The target is 6,7-dimethyl-8-ribityllumazine synthase, an enzyme of riboflavin biosynthesis.

Target sequence: MATERIGIVATRFHPEIMDPMLEEALAKAKELGVTVTKVCRVPGSFDLPLLAQQLLRREDVDGVVTLGALVTGETDHDQLIAYAAAEALTRLSLEYKKPVTLGITGPQQTYEQAVARIPRAGEIVESCVHMIRELRDL

The site spans a helical stretch from A82 to L94, a strand from V100 to T105 with its flanking loops, and a helical surface from Q113 to L135. The binder is a helical minibinder of 81 residues.

Starting design: SDEEEEENYAQLLIAFHSLAQFIKMQEDLELTLDELDEAAEKVIEKYEAEGKSPADILESMMSPEGFAEIFEDIEEAVRAT

Predicted complex (target, then binder):
Amino acid sequence: MATERIGIVATRFHPEIMDPMLEEALAKAKELGVTVTKVCRVPGSFDLPLLAQQLLRREDVDGVVTLGALVTGETDHDQLIAYAAAEALTRLSLEYKKPVTLGITGPQQTYEQAVARIPRAGEIVESCVHMIRELRDL
Amino acid sequence: SDEEEEENYAQLLIAFHSLAQFIKMQEDLELTLDELDEAAEKVIEKYEAEGKSPADILESMMSPEGFAEIFEDIEEAVRAT
Repeated sequence: MATERIGIVATRFHPEIMDPMLEEALAKAKELGVTVTKVCRVPGSFDLPLLAQQLLRREDVDGVVTLGALVTGETDHDQLIAYAAAEALTRLSLEYKKPVTLGITGPQQTYEQAVARIPRAGEIVESCVHMIRELRDL
Repeated sequence: SDEEEEENYAQLLIAFHSLAQFIKMQEDLELTLDELDEAAEKVIEKYEAEGKSPADILESMMSPEGFAEIFEDIEEAVRAT
């Protein structure tokens, strides 16, 4: 029985992409036998850090998976958004001493690329669980 | 203490692994979990060879300039794998 407990924060924007991405993440967590303590939804990738922080504060969350998708042509600032989210989430990981994995696809991806990348959500869960286990082995 | 430095190293490894995975996601790269760890370790080793402790590296990540340098070094390590 796996003892790892994760939280998931997934964006709402592009539900045809993001709903299947969340499903892939949940399926991977079930496959690994880990608990998903809570799933949160936020509008877009810039909004991920706020809810990730709330999950990181929880005693019953050992690591946080974030999921998002930035598709080209929707904003001139997708590169800025991706970088800002990555920096903020990394700093949260260091502050709370818990893994935070960055499952944001894009920037500069086409819609077709975003669809093709949906299954990578499972790899983000695998990385989170991997890092929780490595932290425990110290 | 030795325990504190081991904890600091672990924090770097998980943070750098997550950044490596982020880069992998963006570029359709195929790295295993072990290869992501190797990329992360390579960057940490670079900074340790420059005389930085794990605590020094963690501190540098708190500035925009330090984070940008680390992010670029991780990009290079991931692409070289």

All the structures and binding effects described here are computed, and none was measured in a laboratory. Each round changes the running best, initially the starting design, and is compared with it. Changes are discarded unless they are said to be kept.

What does F67->N do in the binder's fourth helix?

Prediction: Affinity decreases sharply. The phenylalanine rests against the target's Y83, E87 and T90, whereas asparagine only grazes E87. A small polar amide probably cannot replace the broad ring that covers this face of the target helix.

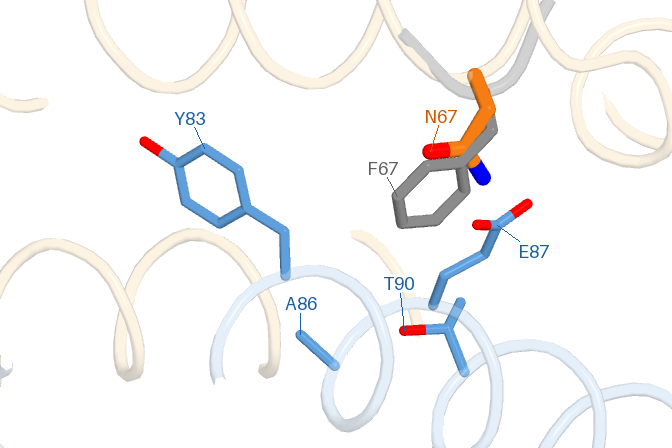
F67->N near the target's Y83, E87 and T90, with the old side chain in gray, the new one in orange and target residues in blue. Dashes in these pictures mark polar contacts in a single prediction; the text goes by what most predictions agree on, which may be fewer bonds.

How does the design fare with L13->F and L19->K in the first helix and L36->Q in the second?

Prediction: It binds far worse. All three leucines lie at the fringe of the interface, with L19 brushing the target's T90 and L102. The new design cannot be placed reliably on the target, so contacts offer no explanation. The leucines may support the binder's own fold, but no single change can be blamed.

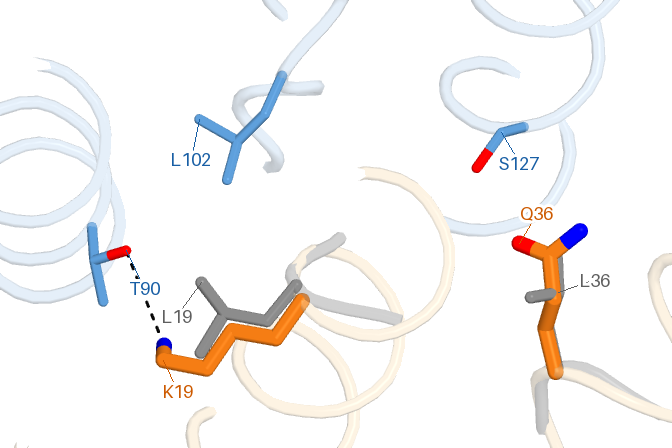
L19->K and L36->Q with the target's T90, L102 and S127.

What follows from E7->L, early in the first helix?

Prediction: The change is tolerated. Glutamate forms a salt bridge with the target's K97, while leucine makes only glancing contact with K97, L135 and L138. Either the bridge contributes little or the light new contacts make up for it.

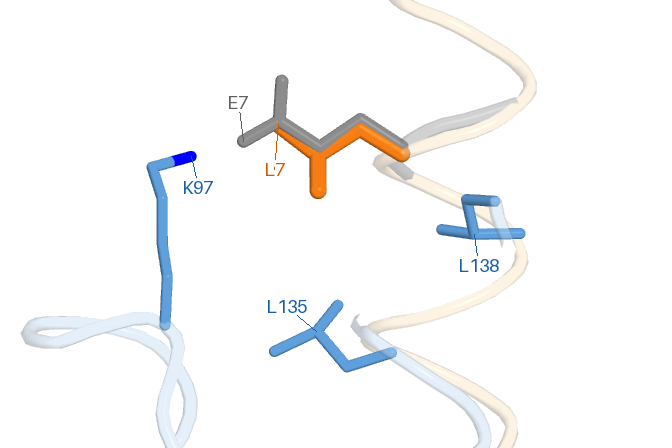
E7->L beside the target's K97, L135 and L138.

And what about E7->D at the same position?

Prediction: Binding is essentially unchanged. Aspartate retains the negative charge but is shorter, and it loses the bridge to the target's K97 without finding another steady partner. Taken with the leucine result, this suggests that the bridge is dispensable.

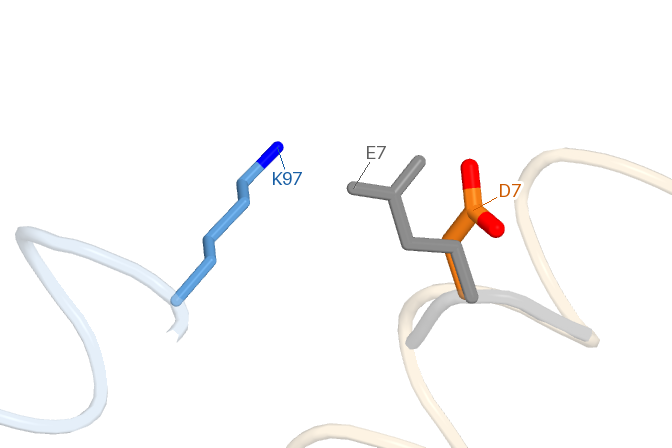
E7->D beside the target's K97.

What happens when S1->G, M25->F and P64->F come together?

Prediction: The combination greatly impairs binding. In the first helix, M25 fits between the target's strand residue G103 and helix residues R120 and I124. Phenylalanine leaves G103 and lies against R120, E123 and I124, while the binder's Q21 loses its hydrogen bond to the target's S127. F64 gains contact with the target's Y83, and position 1 stays off the interface. A rigid ring may suit position 25 poorly, though that change is not isolated.

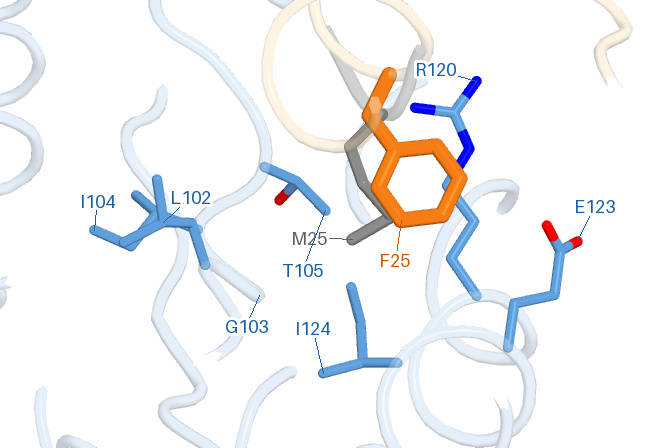
M25->F among the target's G103, R120, E123 and I124.

What if M25->F is instead joined by L29->E and F67->H?

Prediction: Affinity decreases steeply. F25 again misses the target's G103. In the loop after the first helix, position 29 loses its backbone hydrogen bond to the target's R120. The smaller, more polar H67 meets the target's E87 but no longer Y83 or T90, resembling the earlier asparagine. Any of these could contribute.

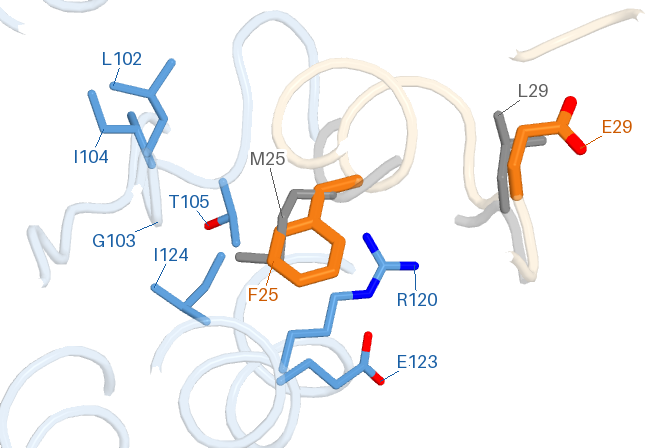
M25->F and L29->E near the target's G103, R120, E123 and I124.

How do A10->S, S18->D and L29->F work out?

Prediction: They strongly diminish binding. S10 still touches the target's L138, and D18 preserves the serine's hydrogen bond to the backbone of the target's V100 while adding contact with T101. F29 and E30 lose their bonds to the target's R120, although neighboring binder residues pick it up. Burying a charge against the strand at position 18 could be costly, but the loop rearrangement is also a candidate.

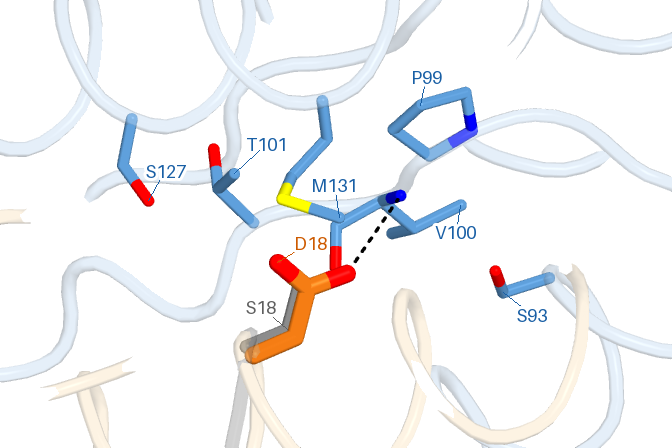
S18->D with the target's P99, V100 and T101.

What comes of H17->L, F22->M and K24->W, all in the first helix?

Prediction: Together they are highly damaging. L17 stays against the target's M131 but cannot make the histidine's hydrogen bond to S127. M22 retains the ring's contacts with the target's A82, A86 and L102 and adds I104. W24 lies on the target's R120 and E123, giving up the salt bridge to E123, and the binder's loop releases R120. The added nonpolar contact apparently fails to offset the polar losses.

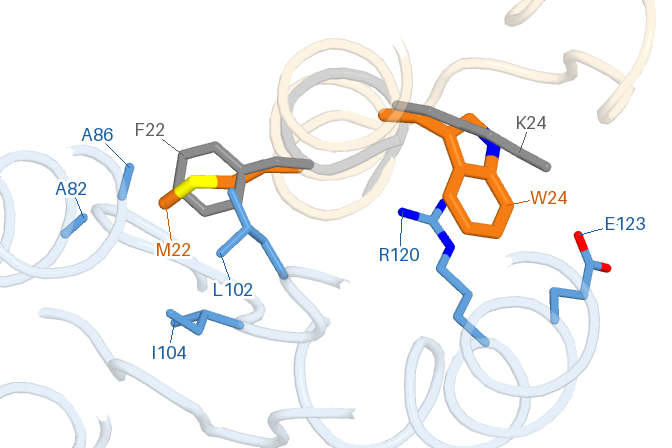
F22->M and K24->W with the target's A82, A86, L102, R120 and E123.

What is the effect of Q26->N at the end of the first helix?

Prediction: It improves binding. Glutamine hydrogen-bonds to the backbone of the target's G106. Asparagine bonds to the backbones of both I104 and G106, nestles against T105, and uses its own backbone to engage the target's R117. The neighboring M25 also gains contact with the strand, though F22 slips off the target's A82 and A86. The shorter amide seems better placed to pair with the exposed backbone. N26 is kept in the new running best.

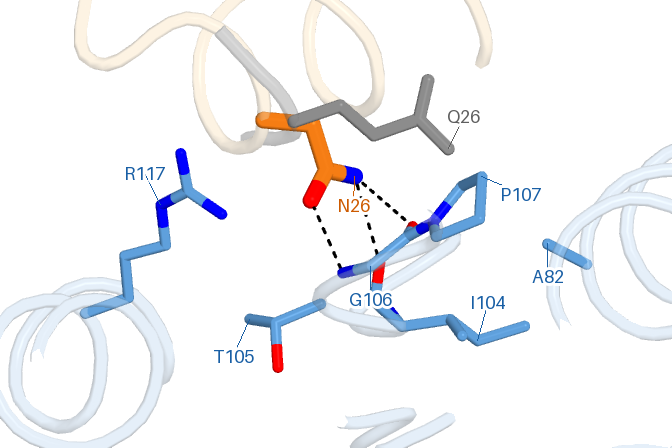
Q26->N beside the target's I104, T105, G106 and R117.

How does the running best respond to A10->I, F22->W and E30->Y?

Prediction: Binding stays about level. I10 adds the target's L135 to its contact with L138. W22 reaches the target's A82 and A86, stays on L102, and hydrogen-bonds to the I104 backbone. Y30 lies against the target's R120, giving up a salt bridge but also ending a like-charge encounter with E123. Gains and losses may cancel, or each may be small.

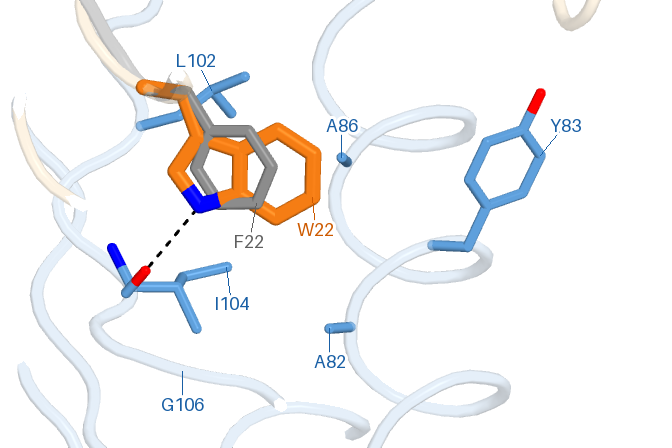
F22->W among the target's A82, A86, L102 and I104.

What does S18->L do in the middle of the first helix?

Prediction: The design binds worse. Leucine touches the target's P99, V100, T101, S127 and M131, but it cannot supply the serine's hydrogen bond to the V100 backbone. More contact is therefore no guarantee of a better fit. Since aspartate retained that bond in a design that also fared poorly, the position probably favors a small, uncharged polar group.

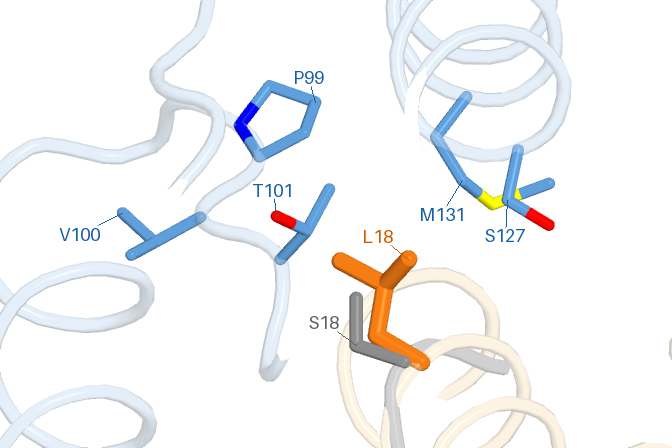
S18->L among the target's P99, V100, T101, S127 and M131.

What is the result of Q11->L, I14->M and M25->I along the first helix?

Prediction: The set boosts binding. L11 stays against the target's K97 but drops the hydrogen bond to the L94 backbone. M14 shifts from the target's M131 and L135 toward S93 and L94, holding on to K98 and P99. I25 retains the target's G103, R120 and I124 while leaving I104 and T105, and F22 regains the target's A86. These nonpolar side chains may fit their spaces better, but the credit cannot be divided. All three changes are kept in the running best.

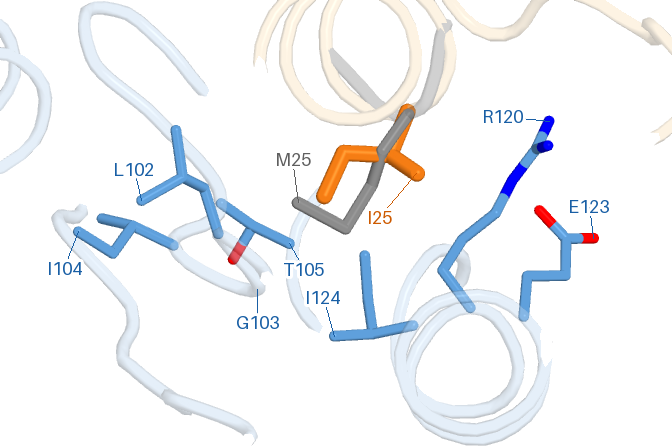
M25->I among the target's G103, R120 and I124.

What about S63->W, in the loop before the fourth helix?

Prediction: The effect is neutral. Serine only skims the target's E87 and R91, and tryptophan only skims R91. The large ring apparently finds no pocket to fill.

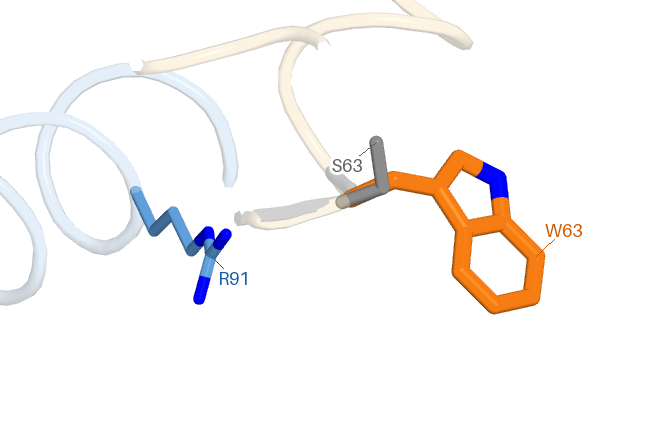
S63->W near the target's R91.

How do A10->G, K24->E and S63->D fare as a group?

Prediction: They are tolerated. K24 pairs with the target's E123 while sitting near the like-charged R120, and glutamate reverses that arrangement. With both charges on offer, either sign can find a partner. G10 loosens contact with the target's L138, and D63 remains peripheral. The binder's L29 and E30 release the target's R120 and I25 leaves G103, so these contacts do not appear essential here.

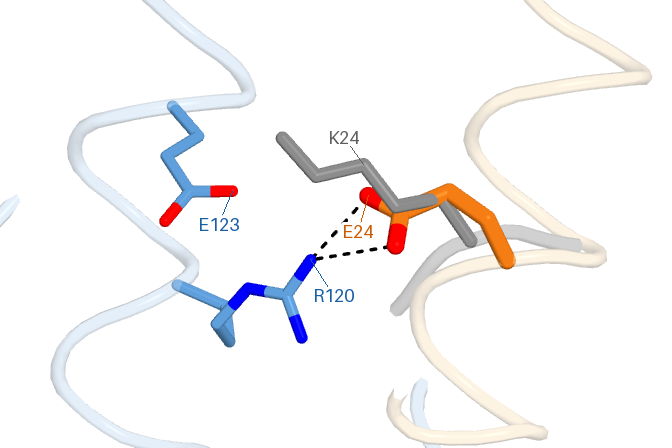
K24->E beside the target's R120 and E123.

What does L33->M bring to the second helix?

Prediction: Affinity is about the same. Methionine preserves the leucine's contacts with the target's S127 and H130 and extends to E126. Either nonpolar side chain seems to cover this patch adequately.

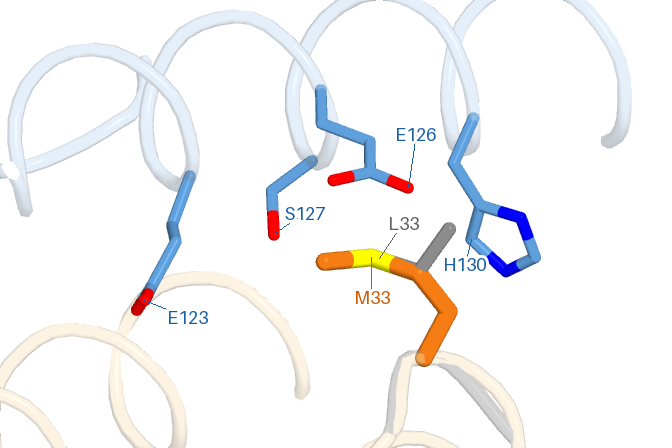
L33->M against the target's E126, S127 and H130.

What does S63->D do by itself?

Prediction: Binding hardly moves. Aspartate lies near the target's R91 but forms no steady salt bridge. As with tryptophan, this loop position seems too peripheral to matter much.

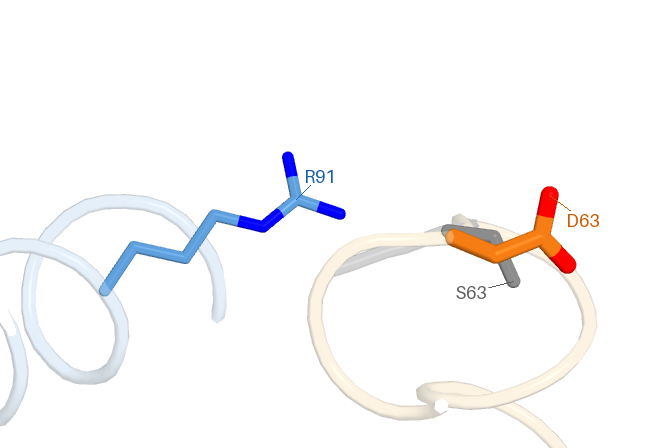
S63->D near the target's R91.

What happens with I25->H, D37->Y and M61->W, spread over the first three helices?

Prediction: Binding is severely impaired. H25 loses the target's G103 and R117, and Q21 loses its hydrogen bonds to the target's S127 and E123 backbone. Y37 still touches the target's H130 but no longer hydrogen-bonds to it. W61 gains contacts with the target's T90 and R91. The pattern recalls F25 and suggests that rings fit position 25 badly, although the other changes may share the blame.

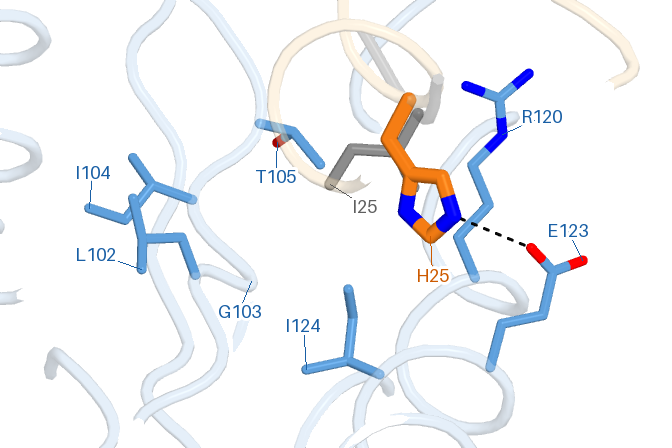
I25->H among the target's G103, R120 and I124.

How does the design take L13->V, L58->A and F67->Y?

Prediction: The changes are tolerated. V13 stays at the fringe, and A58, in the third helix, gives up the target's L94. Y67 loses the target's Y83, which F22 now touches, but still covers E87 and T90. Unlike asparagine and histidine, tyrosine preserves the six-membered ring and the T90 contact, which may be what this position needs.

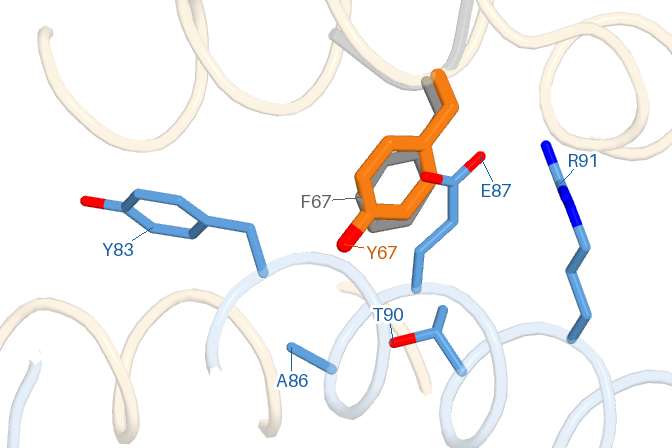
F67->Y near the target's Y83, E87 and T90.

What follows from M14->Y, L29->F and A68->R?

Prediction: Affinity decreases. Y14 hydrogen-bonds to the backbones of the target's S93 and K98 and reaches M131 and L135, though it leaves L94. F29 and E30 release the target's R120, and R68 loses the alanine's backbone hydrogen bond to the target's Y83. Every design that replaces L29 fares worse, but always with other changes, so the cause remains uncertain.

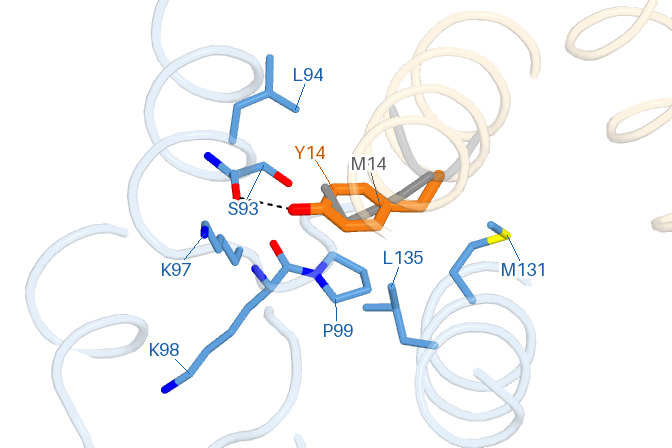
M14->Y among the target's S93, K98, P99, M131 and L135.

The overall best design carries Q11->L, I14->M, M25->I and Q26->N. It is predicted to bind far better than the starting design, and its interface is modelled with confidence.

Final design: SDEEEEENYALLLMAFHSLAQFIKINEDLELTLDELDEAAEKVIEKYEAEGKSPADILESMMSPEGFAEIFEDIEEAVRAT

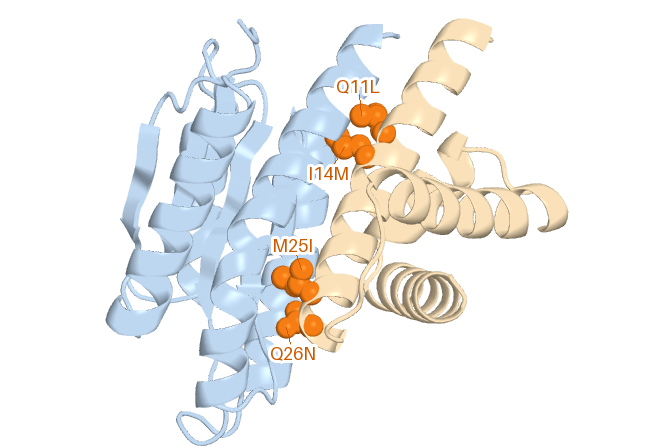
The whole final complex, with the target in pale blue, the binder in pale orange and side chains that differ from the start as orange spheres.

The predictions favor a binder whose first helix follows the target's strand and pairs with its backbone. The clearest preferences are a small serine at binder position 18, facing the target's V100, and a short asparagine amide at 26, facing I104 and G106. Nonpolar side chains surround them: L11 and M14 by the target's K97 to P99, F22 over L102, and I25 between G103 and I124. The binder's H17 and Q21 hydrogen-bond to the target's S127, though their value is not tested separately. In the fourth helix, position 67 favors phenylalanine or tyrosine over the target's E87 and T90.

The predictions argue against leucine at 18 and a small polar side chain at 67. More tentatively, they disfavor a charge at 18, rings at 25, and replacing L19, L29 or L36. Binder positions 7 and 63 accept varied side chains, and position 24 appears to accept either charge. Extra bulk or extra contacts alone do not reliably raise predicted affinity, which seems to depend more on matching each side chain's length and polarity to the space it occupies.